A two-helix minibinder for Wolbachia ribosomal protein uL18

The binder covers a face of the large ribosomal subunit protein uL18 from Wolbachia, where beta strands present aromatic, aliphatic and small polar side chains. A polar loop borders this surface on one side and a helix on the other.

Target sequence: MRRLYNFLSNYERRKIRNRKKLNGNFRISLFKSNRHFYAQLIDDTKSITLTSASTLDPKIRDACKSKVNANSVRQVASLMAERLSGVKLDQQIIFDCGAYKYTGVISQFAEVLRNAGLRF

Starting binder, 69 residues: DKKEKNLKQAIQMLKGAIKDLKELIKEERKVSKKKGKKRKKVRKEIRELKAMIIFLSKNIIKAMKQIKQ

Here is the predicted structure of the unmutated complex.
Amino acid sequence: MRRLYNFLSNYERRKIRNRKKLNGNFRISLFKSNRHFYAQLIDDTKSITLTSASTLDPKIRDACKSKVNANSVRQVASLMAERLSGVKLDQQIIFDCGAYKYTGVISQFAEVLRNAGLRF
Amino acid sequence: DKKEKNLKQAIQMLKGAIKDLKELIKEERKVSKKKGKKRKKVRKEIRELKAMIIFLSKNIIKAMKQIKQ
Repeated sequence: MRRLYNFLSNYERRKIRNRKKLNGNFRISLFKSNRHFYAQLIDDTKSITLTSASTLDPKIRDACKSKVNANSVRQVASLMAERLSGVKLDQQIIFDCGAYKYTGVISQFAEVLRNAGLRF
Repeated sequence: DKKEKNLKQAIQMLKGAIKDLKELIKEERKVSKKKGKKRKKVRKEIRELKAMIIFLSKNIIKAMKQIKQ
């Protein structure tokens, strides 16, 4: 009997299925609030965050001014690209938009990473 | 090393996200009873930020266990 699986909400069941589809190597995961933008590079095989950047990072916090726009998101992307230079990216990277559409600031974030040499 | 540096960065982001959540909760309390649409939007953002914080916390805990070994 699959009791645990039957008690899961539809949201949690969809989340489990989506993670199986994203059963790749490295994954760029994003979260956007009205005030701040968060980005993580996740190693899905080890379930760890390899690097991260956000508009709350002291290096860029003053320039971002708690606003999520093209300027602040590009700064998060640039900071993440800098931090990725110390990570061996010998595996395929999946750009995981989650529930977001690939438009606006999300696509601008991705463009900065691609211009820095990331392939996804 | 790189694992410890990455862990410090993730912890820094978690601390920042918790501060962001505290500010959102203050905003929810300040939104008057007459502005239901604005209050609903802030409550949605609170739920989503909580979910991100939980997810990040779990990944940090796993990373700490791996470094400990």

On the binder's first helix, M13 lies against target Y38, Q40, S52 and S54, while D20 and E27 reach the loop at target H36 and R35. On the second helix, L49 and M52 cover target F31 and Y38. Throughout, target residues are marked as such, and all others belong to the binder.

Each step adds mutations to the best design so far. The structures and outcomes all reflect how a structure prediction model sees the interface, and none comes from an experiment.

Step 1. What happens when Q9->I and A17->I put branched hydrophobic side chains on the first helix? Prediction: the variant scores below the starting design, which stays. Q9 hydrogen-bonds to target T51, and A17 rests on target Y38. The model cannot place the variant with confidence, so we can only infer that losing a polar partner or crowding the ring is costly.

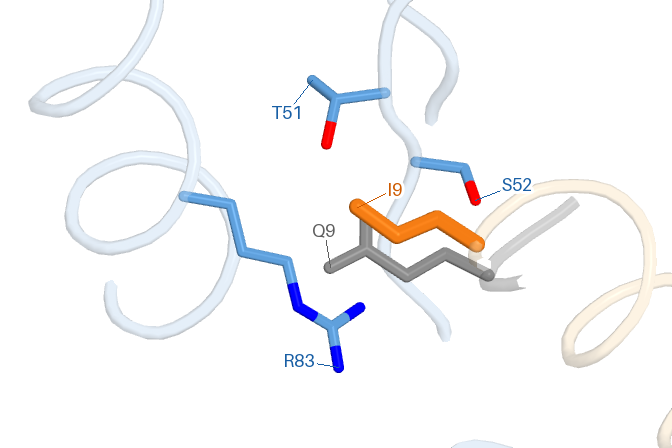
Q9->I beside target T51, S52 and R83, with the old side chain in gray, the new one in orange and target residues in blue. Here and below, any dashes link polar atoms that lie close in one sampled model; a bond that most other predictions lack is treated as absent in the text.

Step 2. How does similar chemistry fare on the second helix, with E45->V and E48->I? Prediction: this design is far less likely to bind, by the model, and is set aside. E45 hydrogen-bonds to target S33 and N34, and E48 leans on target F31. No reliable arrangement emerges afterward. Valine has no polar group to offer the loop, and both replacements are beta-branched, which may weaken the helix.

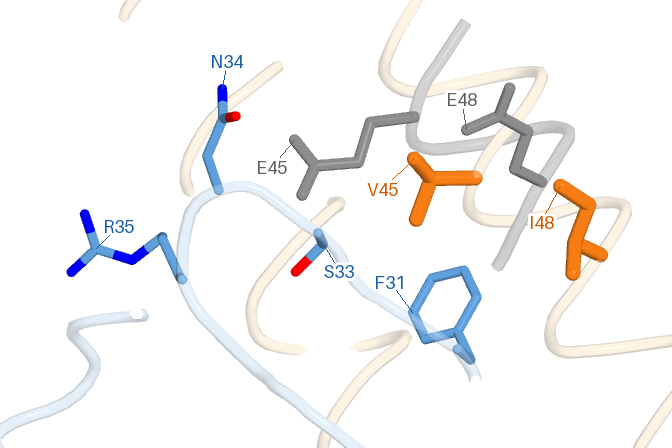
E45->V and E48->I with target F31, S33, N34 and R35.

Step 3. What if one helix gains a ring through L24->Y while the other gives one up through F55->N? Prediction: predicted affinity rises sharply, and both mutations are carried forward. L24 only grazes target R35, whereas Y24 lies against target S33 and N34 and hydrogen-bonds to the latter's backbone. N55 gives up the contact of F55 with target I42, and L49 leaves target Y38. Tyrosine's reach and polar tip plausibly suit the loop, though the two mutations are not tested separately.

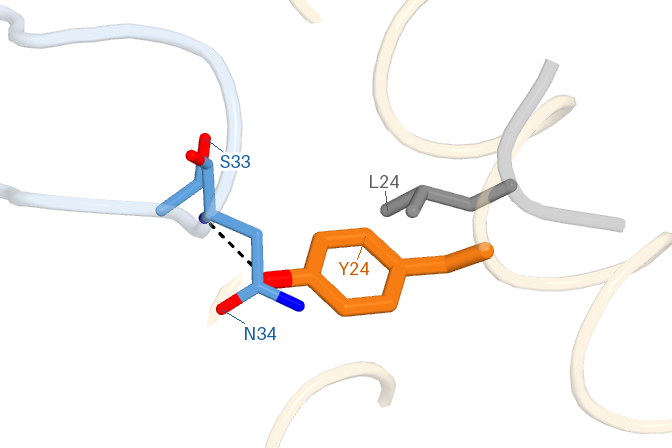
L24->Y next to target S33 and N34.

Step 4. What do you expect from K41->R and L56->Q, both on the second helix? Prediction: the pair scores far below the best design so far and is dropped. K41 has no lasting contact, L56 merely brushes target Q40 and T49, and the variant's placement is uncertain. These contacts do not explain so large an effect; perhaps leucine helps hold the binder's helices together.

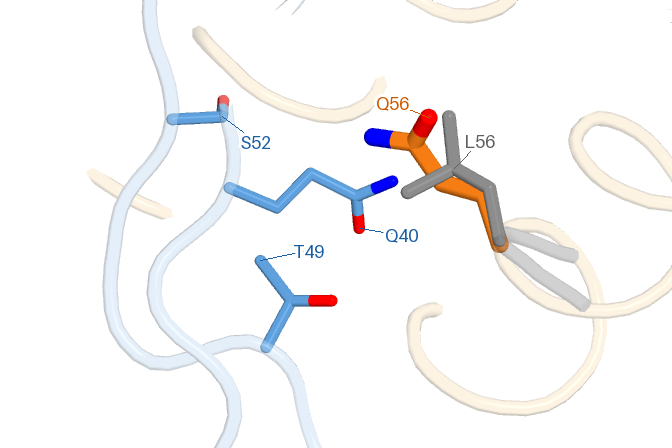
L56->Q near target Q40, T49 and S52.

Step 5. How does the first helix respond to G16->A and E27->N? Prediction: binding becomes much less likely, by the model, so neither is kept. G16 lightly touches target Y38 and target L56, while E27 has no steady partner in the best design so far. An added methyl group might crowd the close approach at position 16, but there is no trustworthy new structure to check.

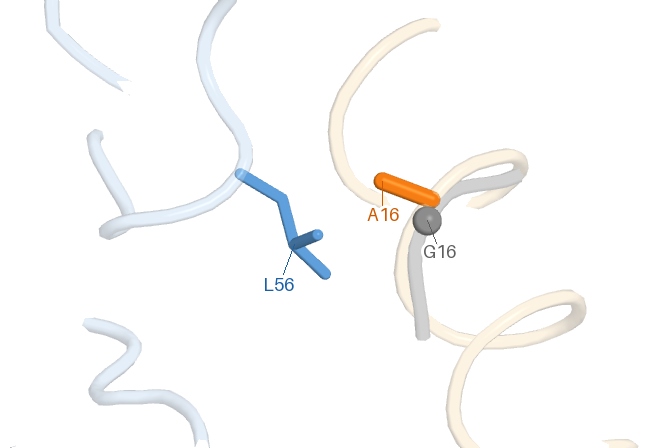
G16->A beside target L56.

Step 6. What follows from L49->N, M52->F and N59->L along the second helix? Prediction: expected affinity falls steeply, and the set is discarded. Beforehand, L49 touches target F31, M52 spans target F31 and Y38, and N59 sits against target S47 and I48 while hydrogen-bonding to target T49. Leucine cannot make a side-chain hydrogen bond, but with the new complex unresolved, any of the three could be responsible.

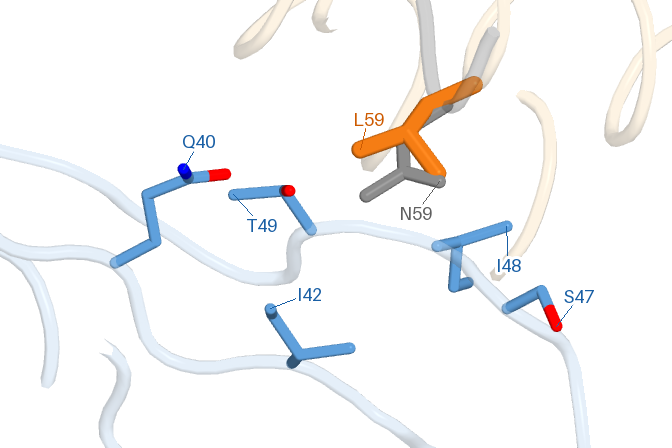
N59->L among target Q40, I42, S47, I48 and T49.

Step 7. And if M52->F and N59->L come with M13->T instead? Prediction: this variant also scores far below the best design so far, which stands. The model finds no convincing fit. Short, branched threonine probably cannot cover the strand surface that M13 spans, from target Y38 to target S54, although the mutations shared with step 6 remain suspects too.

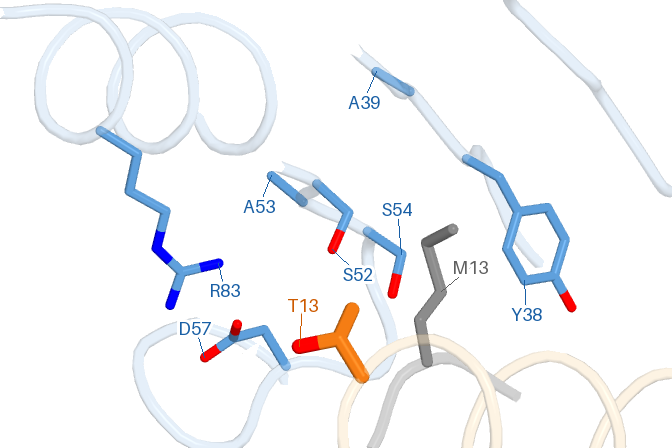
M13->T, laid onto the earlier design's pose, near target Y38, S52, A53 and S54.

Step 8. Where does N59->L lead in the company of K19->D and E48->D? Prediction: modelled affinity falls a long way, and nothing is retained. K19 has no regular target partner, E48 rests on target F31, and the new contacts cannot be read reliably. N59->L is common to the last three steps, which suggests, without proving, that the amide suits the area around target T49.

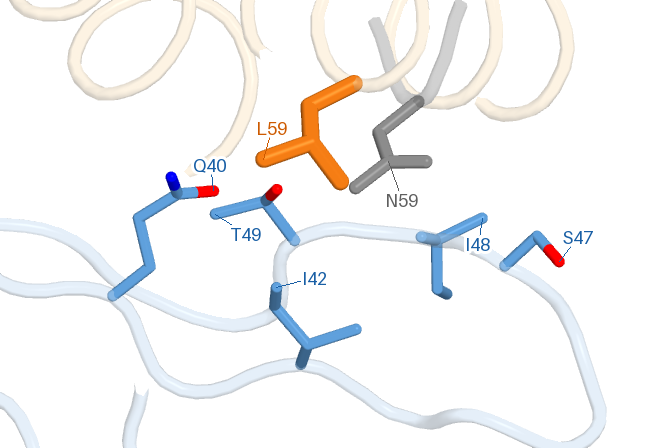
N59->L, superimposed on the earlier design's pose, with target S47, I48 and T49.

Step 9. What about combining K44->R, E48->D and M52->F? Prediction: the design is more likely to bind, by the model, and becomes the best design so far. Position 44 stays free of steady contacts, D48 still meets target F31, and F52 takes over methionine's place on target F31 and Y38. A ring among rings is a plausible advantage, though not an isolated one. Q9 gains a hydrogen bond to target T51, while N59 loses its bond to target T49, so that bond alone seems not to explain the N59->L results.

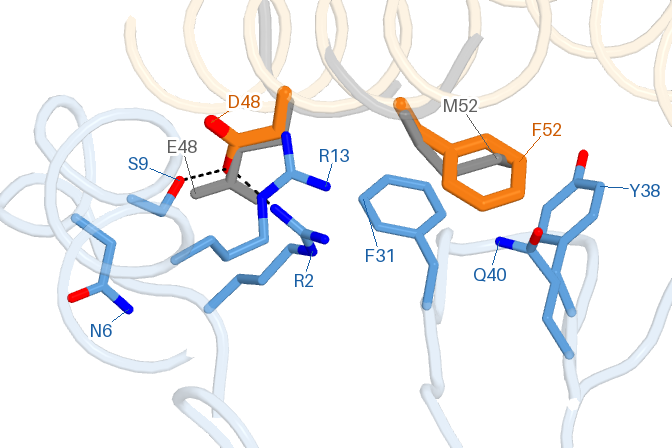
M52->F and E48->D near target F31, Y38 and Q40, with the old binder laid onto the new pose.

Step 10. Which way do D20->N, L49->E and A51->Q move the design? Prediction: predicted affinity is essentially unchanged, and the mutations are not adopted. N20 keeps aspartate's contacts with target H36 and Y38 but lacks its hydrogen bond to target S33. Position 49 trades packing on target F31 for a hydrogen bond to target Y38, and position 51 stays unengaged. Y24 adds bonds to the loop, so gains may offset losses.

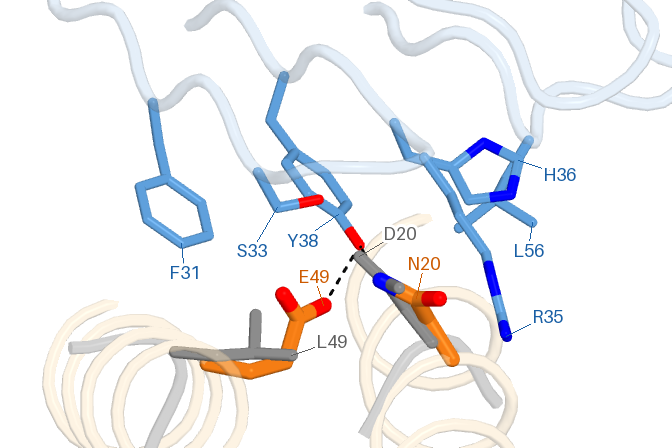
D20->N and L49->E with target F31, S33, H36 and Y38.

Step 11. What is the effect of changing charges with K40->E and F52->K? Prediction: the result scores far below the best design so far and is left behind. K40 has no stable contact, whereas F52 covers target F31 and Y38. The variant has no dependable placement, but the cost of burying a charge against those rings is a reasonable explanation.

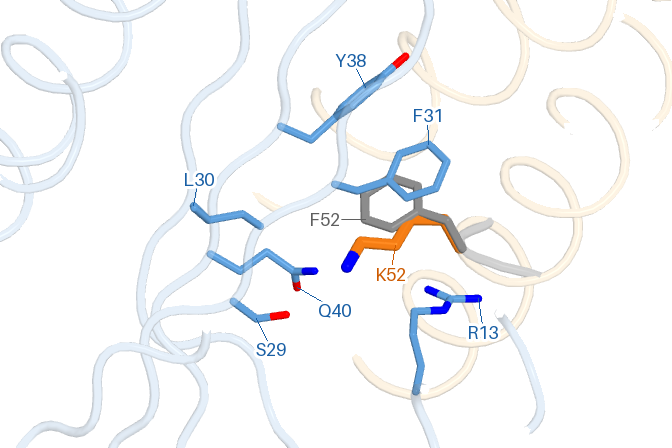
F52->K, laid onto the earlier design's pose, near target F31, Y38 and Q40.

Step 12. How do Q12->E, D20->N and E45->K play out? Prediction: the model makes binding far less likely, and the best design so far holds. E12 loosens glutamine's contact with target P58, N20 preserves aspartate's partners, and K45 still hydrogen-bonds to target N34. Elsewhere, Q9 loses its bond to target T51, Y24 stops packing against target N34, and the salt bridge to target R35 passes from E27 to E23. These shifts hardly account for the drop; lysine near the positively charged loop may contribute.

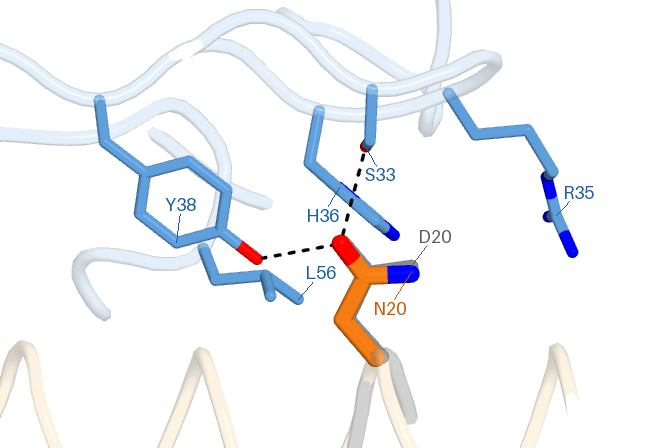
D20->N beside target S33, R35, H36 and Y38.

Step 13. What comes of introducing two amides, K15->Q and L49->N? Prediction: computed affinity rises, and both mutations are kept. Neither side chain at position 15 holds on to the target, and N49 touches target F31 as leucine does. Elsewhere, N6 gains contact with target T51, D20 forms a salt bridge with target R35, and Y24 bonds to that arginine's backbone. Q9 loses its bonds to target T51 and S52, and Q12 leaves target P58. The benefit may come from a small resettling of the whole binder.

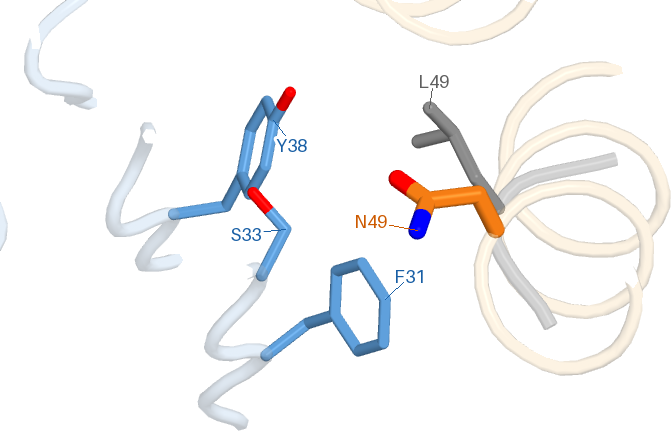
L49->N with target F31, S33 and Y38.

Step 14. What do larger side chains do, in the form of F52->W, K62->R and A63->L? Prediction: they score far below the best design so far and are not taken up. W52 keeps the aromatic contacts and extends to target S29, L30 and Q40. R62 adds a bond to the backbone of target S47, while L63 only skims target I48, where alanine sits snugly. Meanwhile M13 loses target Q40, D20 loses target H36, and Y24 loses its bond to target N34. The added bulk may displace the first helix.

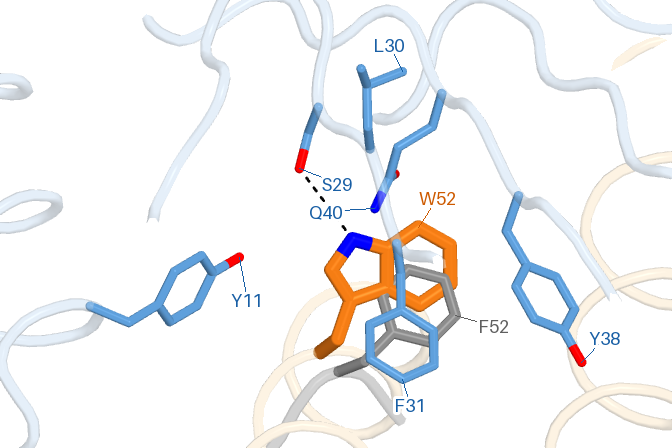
F52->W among target S29, L30, F31, Y38 and Q40.

Step 15. Suppose the ring moves one helical turn, through N49->Y and F52->E: what then? Prediction: predicted affinity falls heavily, so N49 and F52 remain. Both positions abandon target F31. Y49 turns to target L56 and R61, and E52 hydrogen-bonds to target S33 and Y38. N6, Q9 and Y24 each lose a contact too. The new polar bonds apparently cannot make up for uncovering the aromatic patch.

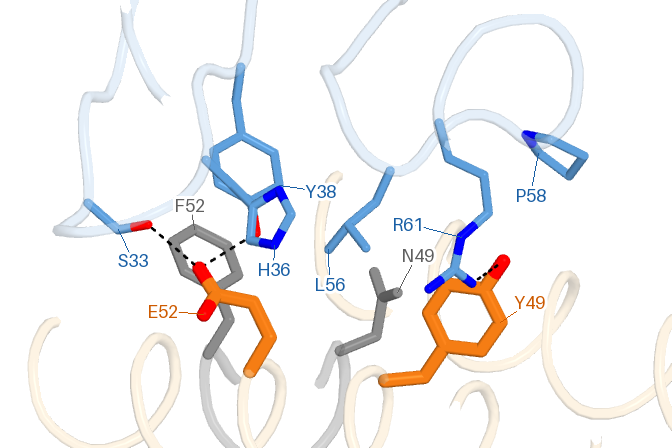
F52->E and N49->Y near target S33, Y38, L56 and R61, with the old binder laid onto the new pose.

Step 16. How would you call A17->M with K65->R? Prediction: the variant is much less likely to bind, by the model, and goes no further. Position 65 has no steady contact either way. M17 reaches target F31 in addition to alanine's partner, target Y38, and Q12 and D20 gain contacts. However, M13 loses target Q40, D20 leaves target H36, and Y24 loses its bond to target R35. As in step 1, a larger residue here may disturb its neighbors' fit.

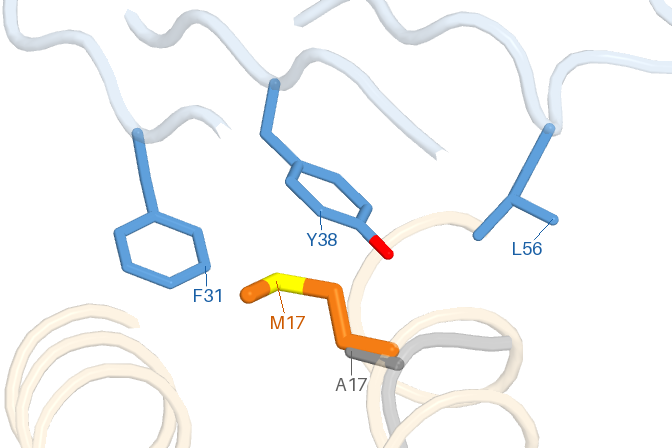
A17->M beside target F31, Y38 and L56.

Step 17. What do M13->T and N59->L give now that F52 is in place? Prediction: the pair scores far below the best design so far and is rejected. M13 normally lies across the strands, and N59 engages target S47, I48 and T49. With both replaced, the model settles on no clear complex. This echoes step 7 but does not separate the two mutations.

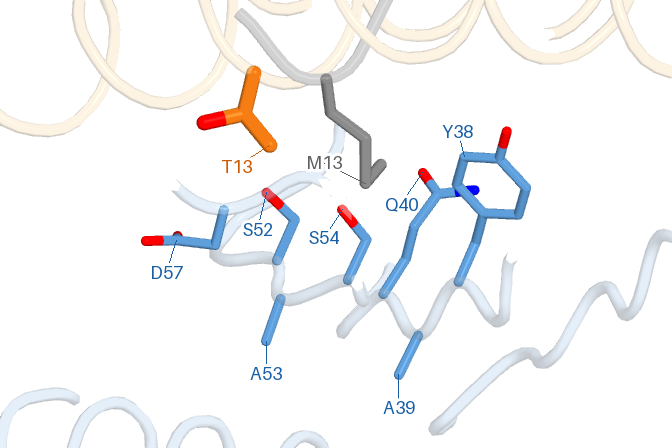
M13->T, overlaid on the earlier design's pose, with target Y38, Q40, S52 and S54.

Step 18. What happens when M13->T is paired with L56->Q? Prediction: expected affinity falls sharply, and neither mutation stays. M13 rests against target Q40 and L56 brushes it, so the pair may strip hydrophobic cover from the same region. The variant's position is too uncertain to confirm this.

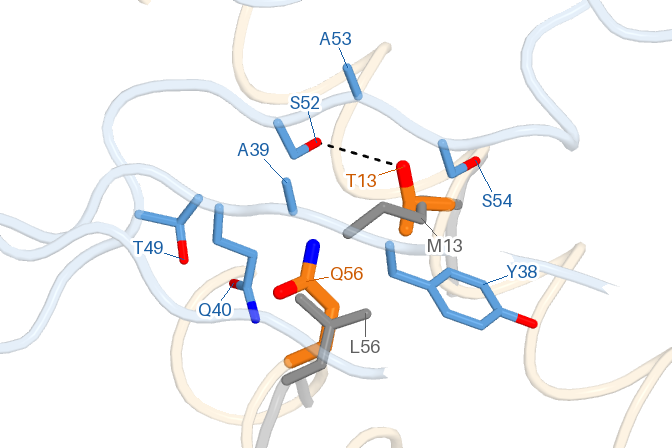
M13->T and L56->Q near target Y38, Q40, T49 and S52.

The best design overall comes from step 13 and scores far above the start. It carries L24->Y and F55->N from step 3, K44->R, E48->D and M52->F from step 9, and K15->Q and L49->N from step 13.

Final binder: DKKEKNLKQAIQMLQGAIKDLKEYIKEERKVSKKKGKKRKKVRREIRDNKAFIINLSKNIIKAMKQIKQ

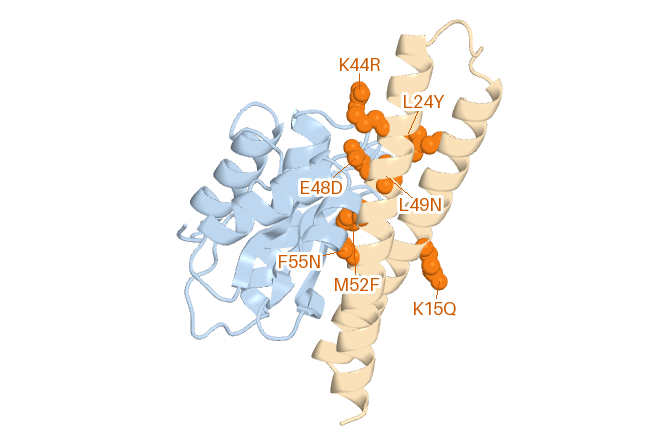
The final complex, with the target in pale blue, the binder in pale orange and side chains that differ from the start as orange spheres.

So what does this target want from a binder? The predictions favor a closely fitted hydrophobic center: phenylalanine at 52 on target F31 and Y38, methionine at 13 across the strands, and a small alanine at 17. Short polar residues, D48 and N49, can flank target F31. At the loop from target S33 to H36, they favor tyrosine at 24 and acidic side chains at 20, 27 and 45, which supply hydrogen bonds and salt bridges. Toward the other end, asparagines at 6 and 59 bond to the backbone of target L50 and to target T49, respectively.

The predictions disfavor designs with a charge or tryptophan at 52, threonine at 13, extra bulk at 16 or 17, valine or lysine at 45, glutamine at 56, or leucine at 59. Each of these mutations comes with others, so the individual warnings are inferences. They also caution against judging a side chain by its own new contacts, since a local gain can accompany a poorer predicted fit across the rest of the interface.